The target is an ester cyclase from Archangiaceae.

Target sequence: MSLENHKKLVRRYFEEVIDGRADVLDELFTPGCVIHRLELPEPIQGLEQMRMFLEMSRYSIQQTRTTLHRLVAEGDTVAAHLTHHVTFAGMISTPFGAKDVAGQSVQWSAMVFFRIADGKIAEEWVNRDELGILAQVGLVQRP

Starting binder: MRVHPGERVAFHPISIDGKLFFVLIVEDLDTGETTGEVIDADDPSREPAEELDEEELRELLAQ

A model of the two together, with the target as the first chain:
């Protein structure tokens, strides 16, 4: 429909789903949605895999607050620049192994592209500041 | 989803034969032993398809 409606859909995703309200996923995503993340060796395919991924993430994440800096929409694409503010609940899995980060608060920026189809998110590509996460939890040294 | 007082938990996405799985990494805080539960991303029951001892978990994650 309109590009402003596409932006509203993406804003609702960050405000409702990322902040822990996964029960609205079927209102926001197409049933056959595909989610690409750097930490996923295979993309998430469909709402049930997405729901499981979000539920599993709660083992590591106590709370997420997201600040949207910019949304740009053109055609069927929405691009987002944001910062996640996260408090960890336990261990995280990293390329250097599992690390206990319970109680730590960190933040990282991400750039995300969305493809919209039929008024819903059909595809998502996430690129996040992985180096920043690793540095804040003490696993790497910044140059 | 809850972190139990005697355990620490992380999850790790993996690919097995081109298919998405999640490994729950569980550390027993009393013994320091680490075990794994392999969960099929397509199985809504979330029952482990396989349970791994510490050596098996290490071998899986090293791939």
């Amino acid at each position: 429909m309109s590009l402003e409606n596409h932006k509203k859909l993406v804003r609702r995703y960050f405000e409702e789903v990322i902040d822990g309200r996964a029960d609205v996923l079927d209102e926001l995503f197409t049933p056959g949605c595909v989610i690409h993340r750097l930490e996923l060796p295979e993309p998430i395919q469909g709402l049930e895999q997405m729901r499981m991924f979000l539920e599993m993430s709660r083992y590591s994440i106590q709370q997420t607050r997201t600040t949207l800096h910019r949304l740009v929409a053109e055609g069927d694409t929405v691009a987002a620049h944001l910062t996640h503010h996260v408090t960890f609940a336990g261990m995280i899995s990293t390329p250097f192994g599992a690390k206990d980060v319970a109680g730590q608060s960190v933040q990282w920026s991400a750039m995300v592209f969305f493809r919209i189809a039929d008024g819903k998110i059909a595809e998502e590509w996430v690129n996040r500041d992985e180096l920043g996460i690793l540095a804040q939890v003490g696993l790497v040294q910044r140059p | 989803m809850r972190v139990h007082p005697g355990e620490r938990v992380a999850f790790h996405p993996i690919s097995i034969d081109g298919k998405l799985f999640f490994v729950l990494i569980v550390e027993d805080l009393d013994t320091g032993e680490t075990t794994g539960e392999v969960i099929d991303a397509d199985d809504p029951s979330r029952e482990p398809a396989e349970e791994l001892d510490e050596e098996e978990l290490r071998e899986l994650l090293a791939q």

The structures and binding effects described here all come from computation, not from experiment.

## Variant 1: positions 19, 20, 27 and 40

The first variant was K19->H/L20->P/E27->T/D40->W. Binder L20 lay against target E42 and I44, and E27 against target M91, while K19 and D40 only grazed the target. The variant came out far behind in the prediction, with no reliable binding pose. Proline lacks a backbone NH and may have disrupted the second strand, though any of the mutations could have contributed.

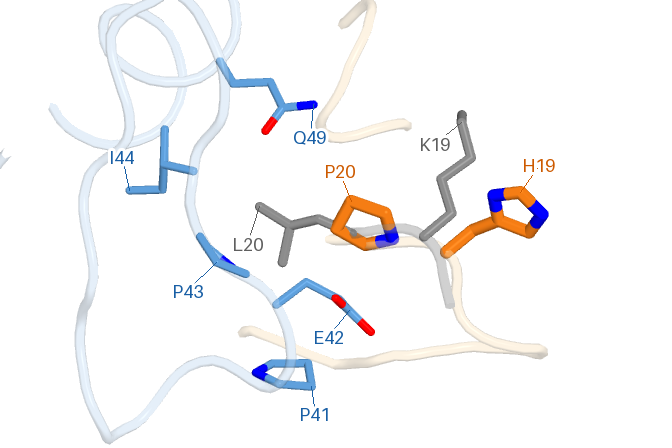
L20->P and K19->H near target E42 and I44, with old side chains in gray, new ones in orange and target residues in blue. Throughout, dashed lines are the polar contacts of just the one model drawn; some don't hold up in repeat predictions, and the text doesn't count them.

## Variant 2: position 44

P44->W replaced a binder loop proline that had no consistent target contact. The calculation disfavored it. The tryptophan reached target M52 and M56, but binder F11 lost contact with target F53 and S57, suggesting that the bulky ring shifted the binder out of its existing fit.

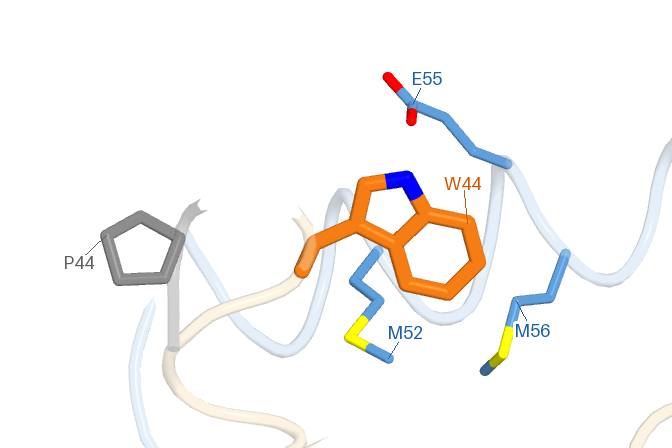
P44->W beside target M52, E55 and M56, with the old binder superimposed on the new pose.

## Variant 3: positions 18 and 22

In G18->L/F22->N, the loop glycine had only brushed target E42, whereas F22, on the second strand, sat against target M52, F53 and M56. The pair was predicted to impair binding. L18 added little, and N22 reached only M56. A small polar amide probably covered this hydrophobic patch poorly, although losing the flexible glycine may also have mattered.

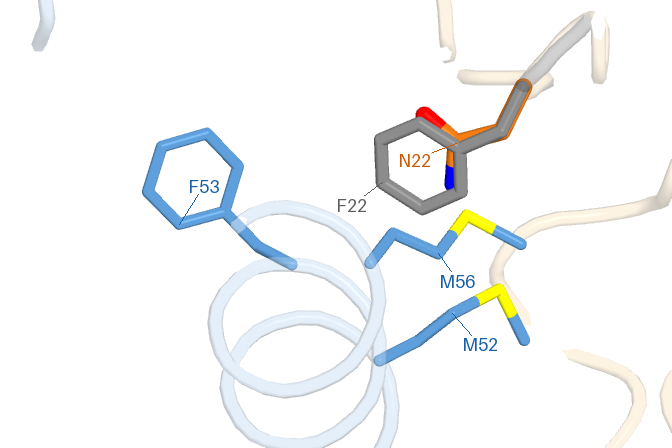
F22->N with target M52, F53 and M56.

## Variant 4: positions 14, 20, 22 and 39

Next came I14->R/L20->F/F22->H/I39->L. Besides the L20 and F22 contacts above, binder I39 touched target M56, and I14 skimmed target P41. This variant was predicted to bind much more weakly. F20 moved to target L40 and P41, L39 switched to target M52, and neither H22 nor binder F11 reached target F53. The hydrophobic center seemed to have rearranged, with no single mutation clearly responsible.

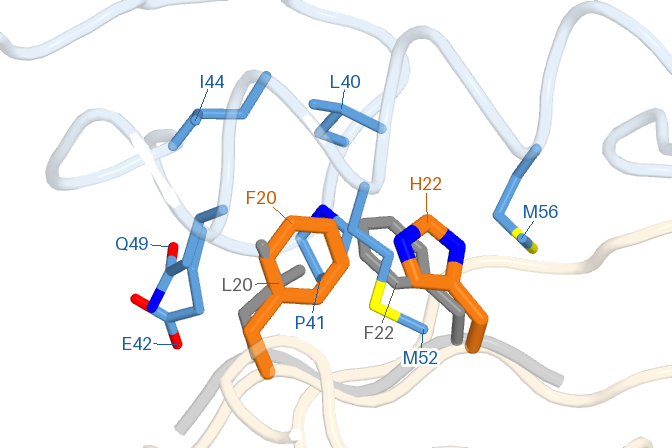
L20->F and F22->H with target L40, P41, E42, I44, M52 and M56.

## Variant 5: position 27

E27->L changed a second-strand glutamate resting on target M91. It was predicted to improve binding and became the best design so far. Leucine kept that contact, binder V9 gained a backbone-to-backbone hydrogen bond with M91, and binder R8 reached target A102. Removing a negative charge from beside the methionine may have let the binder's first strand settle against the target's strand.

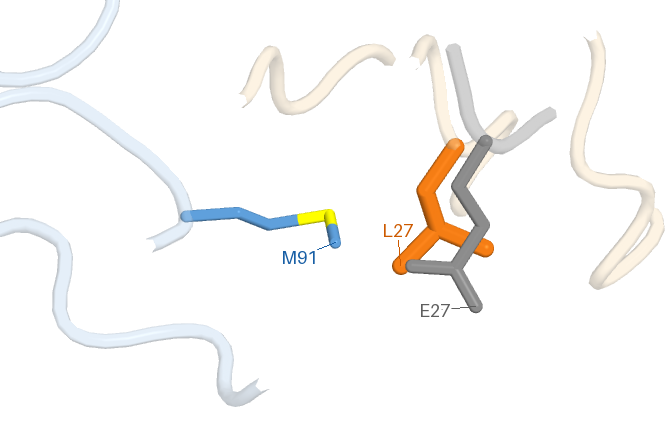
E27->L next to target M91.

## Variant 6: positions 41 and 46

A41->L/R46->Y altered two binder loop residues. A41 touched target Q49, while R46 lay on target M52 and formed a salt bridge with target E55. The variant came out behind in the prediction. L41 extended to target M52 and M56, but Y46 made no stable contact, and binder V9 lost its new backbone hydrogen bond. The larger residue at 41 may have nudged the binder out of position.

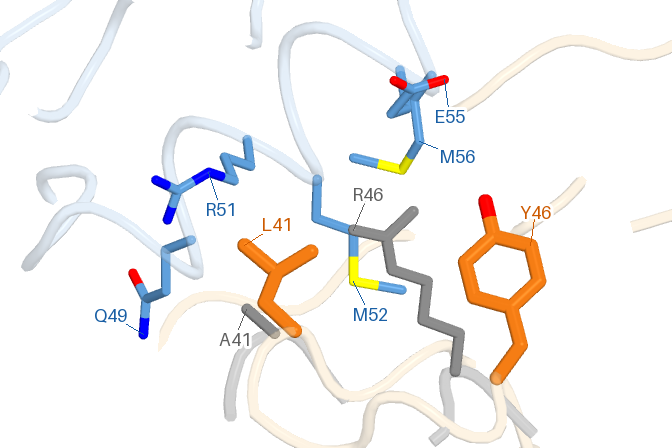
A41->L and R46->Y with target Q49, M52, E55 and M56.

## Variant 7: positions 10, 19, 20 and 24

The mutations were A10->S/K19->R/L20->F/L24->M. Binder A10 had contacted target M91 and I92, L24 target M56 and Y59, and L20 target E42 and I44, with K19 on the fringe. The calculation strongly disfavored the set. S10 lost I92, M24 and R19 had no lasting contacts, and F20 again left its site for target L40 and P41, also touching Q49. Poorer hydrophobic packing in several places was a plausible cause.

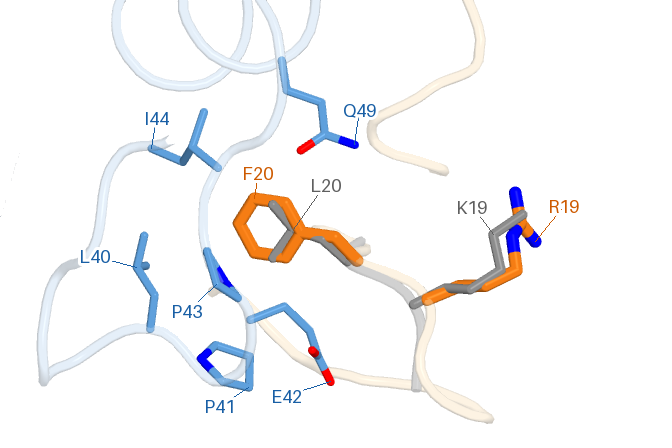
L20->F and K19->R beside target residues L40 to I44 and Q49.

## Variant 8: positions 20 and 29

L20->K/L29->N replaced the leucine against target E42 and I44, along with a loop leucine that grazed target D100. The change was predicted to be very damaging, and no dependable pose emerged. Lysine might have seemed a natural partner for E42, but losing a branched hydrophobe beside I44 may have mattered more. L20 was never changed alone, so this remained an inference.

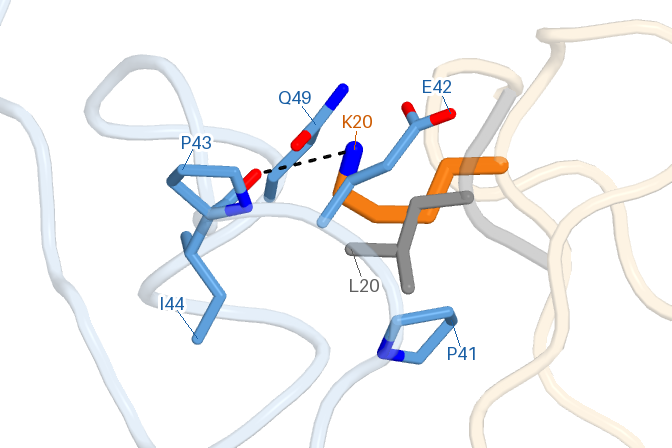
L20->K near target E42 and I44.

## Variant 9: positions 15 and 22

S15->Y/F22->W enlarged two strand residues. S15 sat against target P41 and hydrogen-bonded to target E42, while F22 contacted target M52 and F53. This variant fell far behind in the prediction. Both new rings kept those partners, with Y15 bonding to the backbone of E42, but binder L20 lost E42 and I44. The added bulk may have crowded it out.

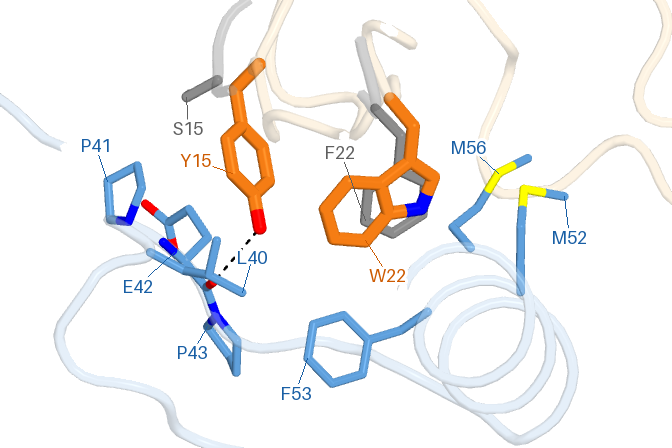
F22->W and S15->Y with target P41, E42, M52 and F53.

## Variant 10: position 46

R46->Y was now tested alone, replacing the arginine that touched target M52 and paired with target E55. It was predicted to be tolerated, with no clear gain, and was not kept. Tyrosine lay against target M52, E55 and M56 and hydrogen-bonded to E55, apparently compensating for the salt bridge. This pointed to A41->L, alone or in combination, as the problem in variant 6.

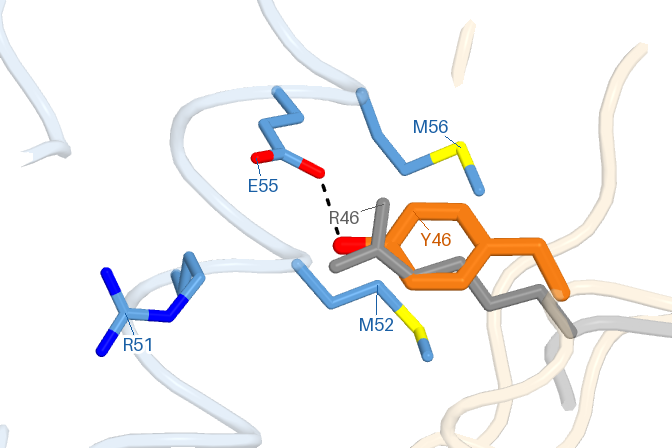
R46->Y with target M52, E55 and M56.

## Variant 11: positions 13 and 25

In P13->R/I25->W, the first-strand proline had rested on target L40, and the isoleucine had lightly touched target M91 and S93. Binding was predicted to weaken. R13 added target P41 and F53, and W25 reached target A98, but binder A10 lost target I92. Placing a charge among nonpolar residues, or bulk beside the target's strand, could have outweighed the new contacts.

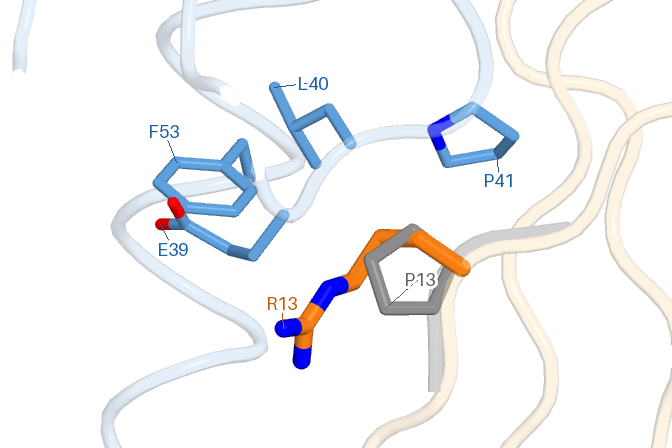
P13->R with target E39, L40, P41 and F53.

## Variant 12: positions 19 and 39

K19->R/I39->Y changed a lysine at the edge of target E42 and a third-strand isoleucine against target M56. The calculation favored the pair, making this the best design so far. The new residues kept the same partners, while binder H12 no longer packed against target S93. An aromatic ring can sit well on methionine, but the contacts did not explain the gain or show which mutation produced it.

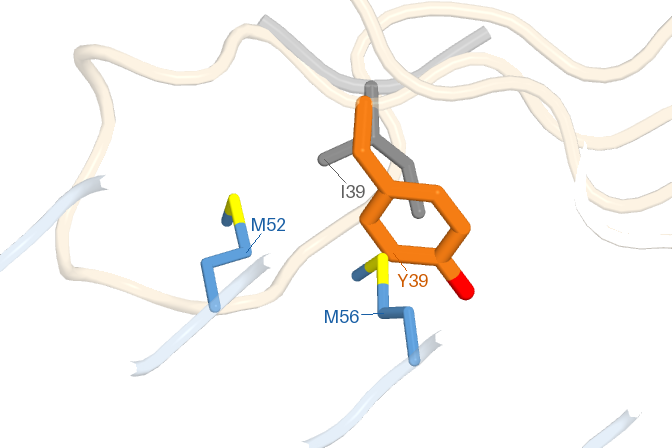
I39->Y beside target M52 and M56.

## Variant 13: positions 7, 11, 17 and 46

This variant combined E7->Q/F11->L/D17->N/R46->Y. Binder F11 contacted target F53, M56 and S57, R46 contacted target M52 and E55, and the two acidic residues had no regular partners. It was predicted to bind more tightly and took over as the best design so far.

L11 kept the phenylalanine's partners, Y46 hydrogen-bonded to E55, and Q7 and N17 stayed clear of the target. Binder H12 regained its packing on target S93, and binder L24 made contact with M56. The smaller leucine may have allowed a closer fit, or shedding negative charge may have helped near the target's acidic residues. The effects could not be separated.

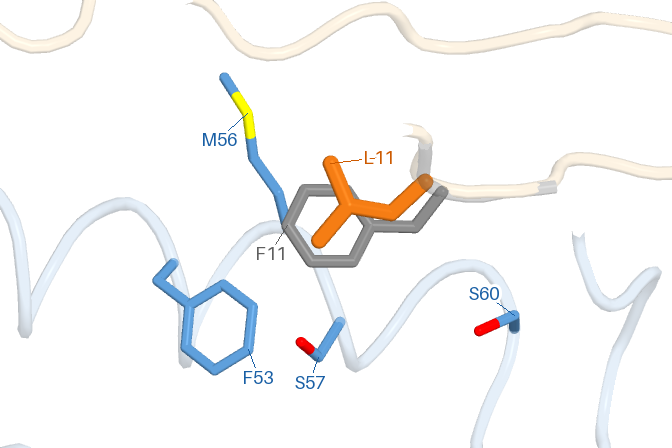
F11->L with target F53, M56, S57 and S60.

## Variant 14: position 27

L27->K replaced the leucine on target M91. The prediction was essentially unchanged, and leucine stayed. Lysine also contacted M91, presumably through its aliphatic stem. The earlier gain here may therefore have owed more to removing glutamate than to adding leucine.

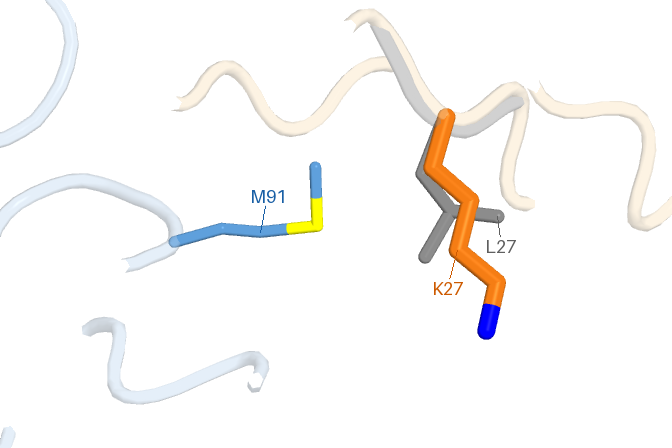
L27->K next to target M91.

## Variant 15: position 14

I14->V shortened a first-strand residue that only skimmed target P41. The calculation found little difference, so it was not carried forward. Valine was just as peripheral, and both β-branched residues suit a strand.

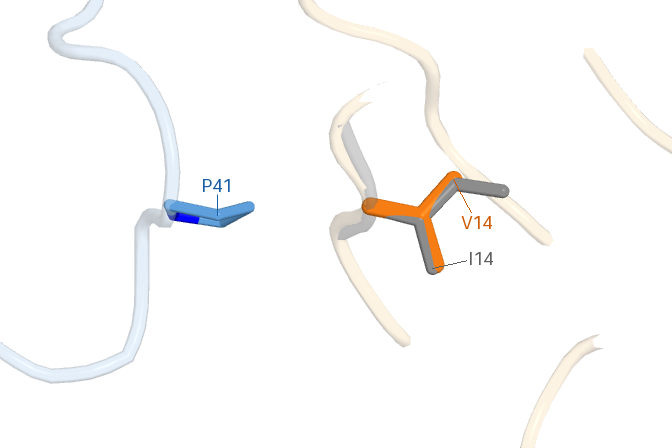
I14->V near target P41.

## Variant 16: positions 1 and 42

In M1->F/D42->S, binder M1 had lain against target Y59 and hydrogen-bonded to it through its own backbone, while binder D42 hydrogen-bonded to target Q49. The pair was predicted to be neutral and was not adopted. F1 and S42 preserved these interactions, probably because a backbone bond needs no particular side chain and serine can also partner glutamine.

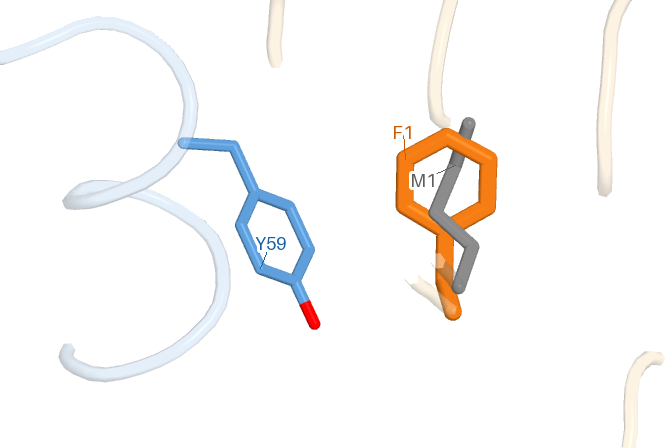
M1->F beside target Y59.

## Variant 17: position 27

L27->Y put a ring in place of the leucine on target M91. It came out about level in the prediction, and leucine was again retained. Tyrosine reached target A98 as well as M91, but binder H12 lost its hydrogen bond and packing with target S93, and binder I25 lost M91. The gains and losses may have canceled.

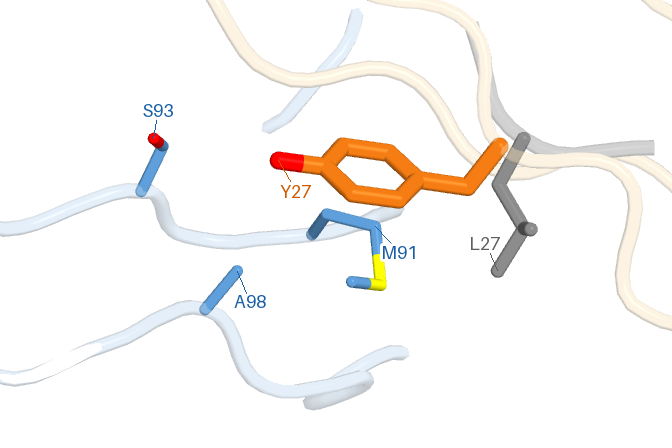
L27->Y with target M91, S93 and A98.

## Variant 18: positions 10, 14, 15 and 39

The mutations were A10->W/I14->T/S15->Q/Y39->Q. Binder A10 sat against target M91 and I92, I14 grazed target P41, S15 hydrogen-bonded to target E42, and Y39 covered target M56. The set was predicted to impair binding severely. W10 added target S93 and A98, Q39 added target M52, and T14 stayed peripheral. However, Q15 lost the bond to E42, and binder R8 lost its salt bridge with target D100. Tryptophan may have been too large for the alanine's site, though it was not tested alone.

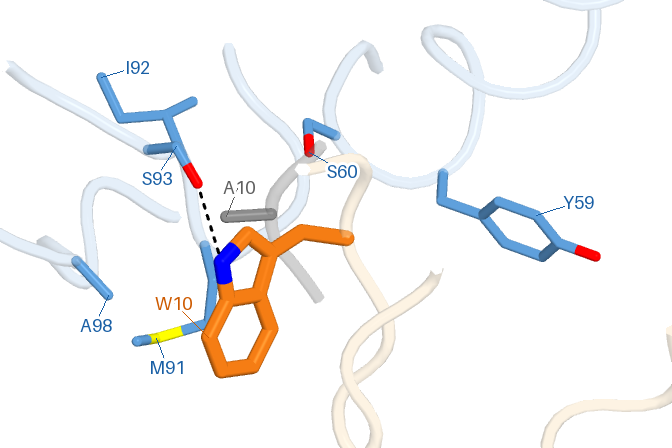
A10->W with target M91, I92, S93 and A98.

## The overall best design and what the target wants

Variant 13 was the overall best, carrying E7->Q/F11->L/D17->N/K19->R/E27->L/I39->Y/R46->Y. It was predicted to bind far more tightly than the starting binder, with a confidently modelled interface.

Final binder: MRVHPGQRVALHPISINGRLFFVLIVLDLDTGETTGEVYDADDPSYEPAEELDEEELRELLAQ

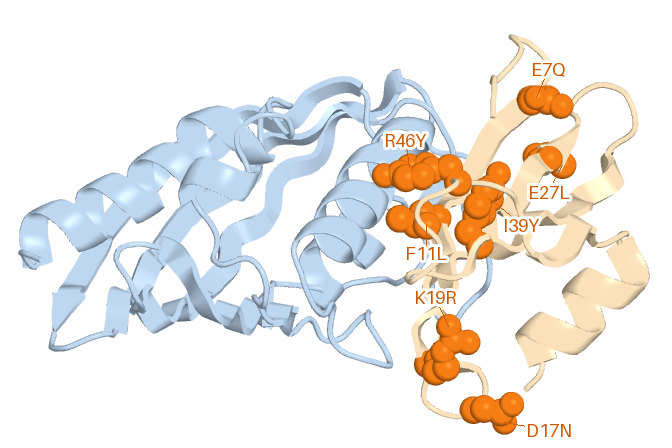
The whole final complex, with the target in pale blue, the binder in pale orange and side chains that differ from the start as orange spheres.

The predictions favored hydrophobic cover for the target's helical patch of M52, F53, M56 and Y59, supplied by binder L11, F22, L24 and Y39. Along the target's strand, they favored a small A10 against M91 and I92, with V9 bonding to the M91 backbone, H12 to S93, and R8 pairing with D100. Leucine, lysine and tyrosine served about equally at binder position 27, where glutamate did less well. At the target's L40 to I44 loop, the best design kept compact P13, hydrogen-bonding S15 and aliphatic L20. Target E55 accepted arginine or tyrosine at binder position 46, and target Q49 accepted aspartate or serine at binder position 42.

The calculations argued against replacing L20 or F22, and against added bulk at binder positions 10, 13, 15, 25, 41 and 44, although only position 44 was tested alone. Larger side chains often reached new target residues while existing contacts were lost, and the predictions generally favored preserving the established fit.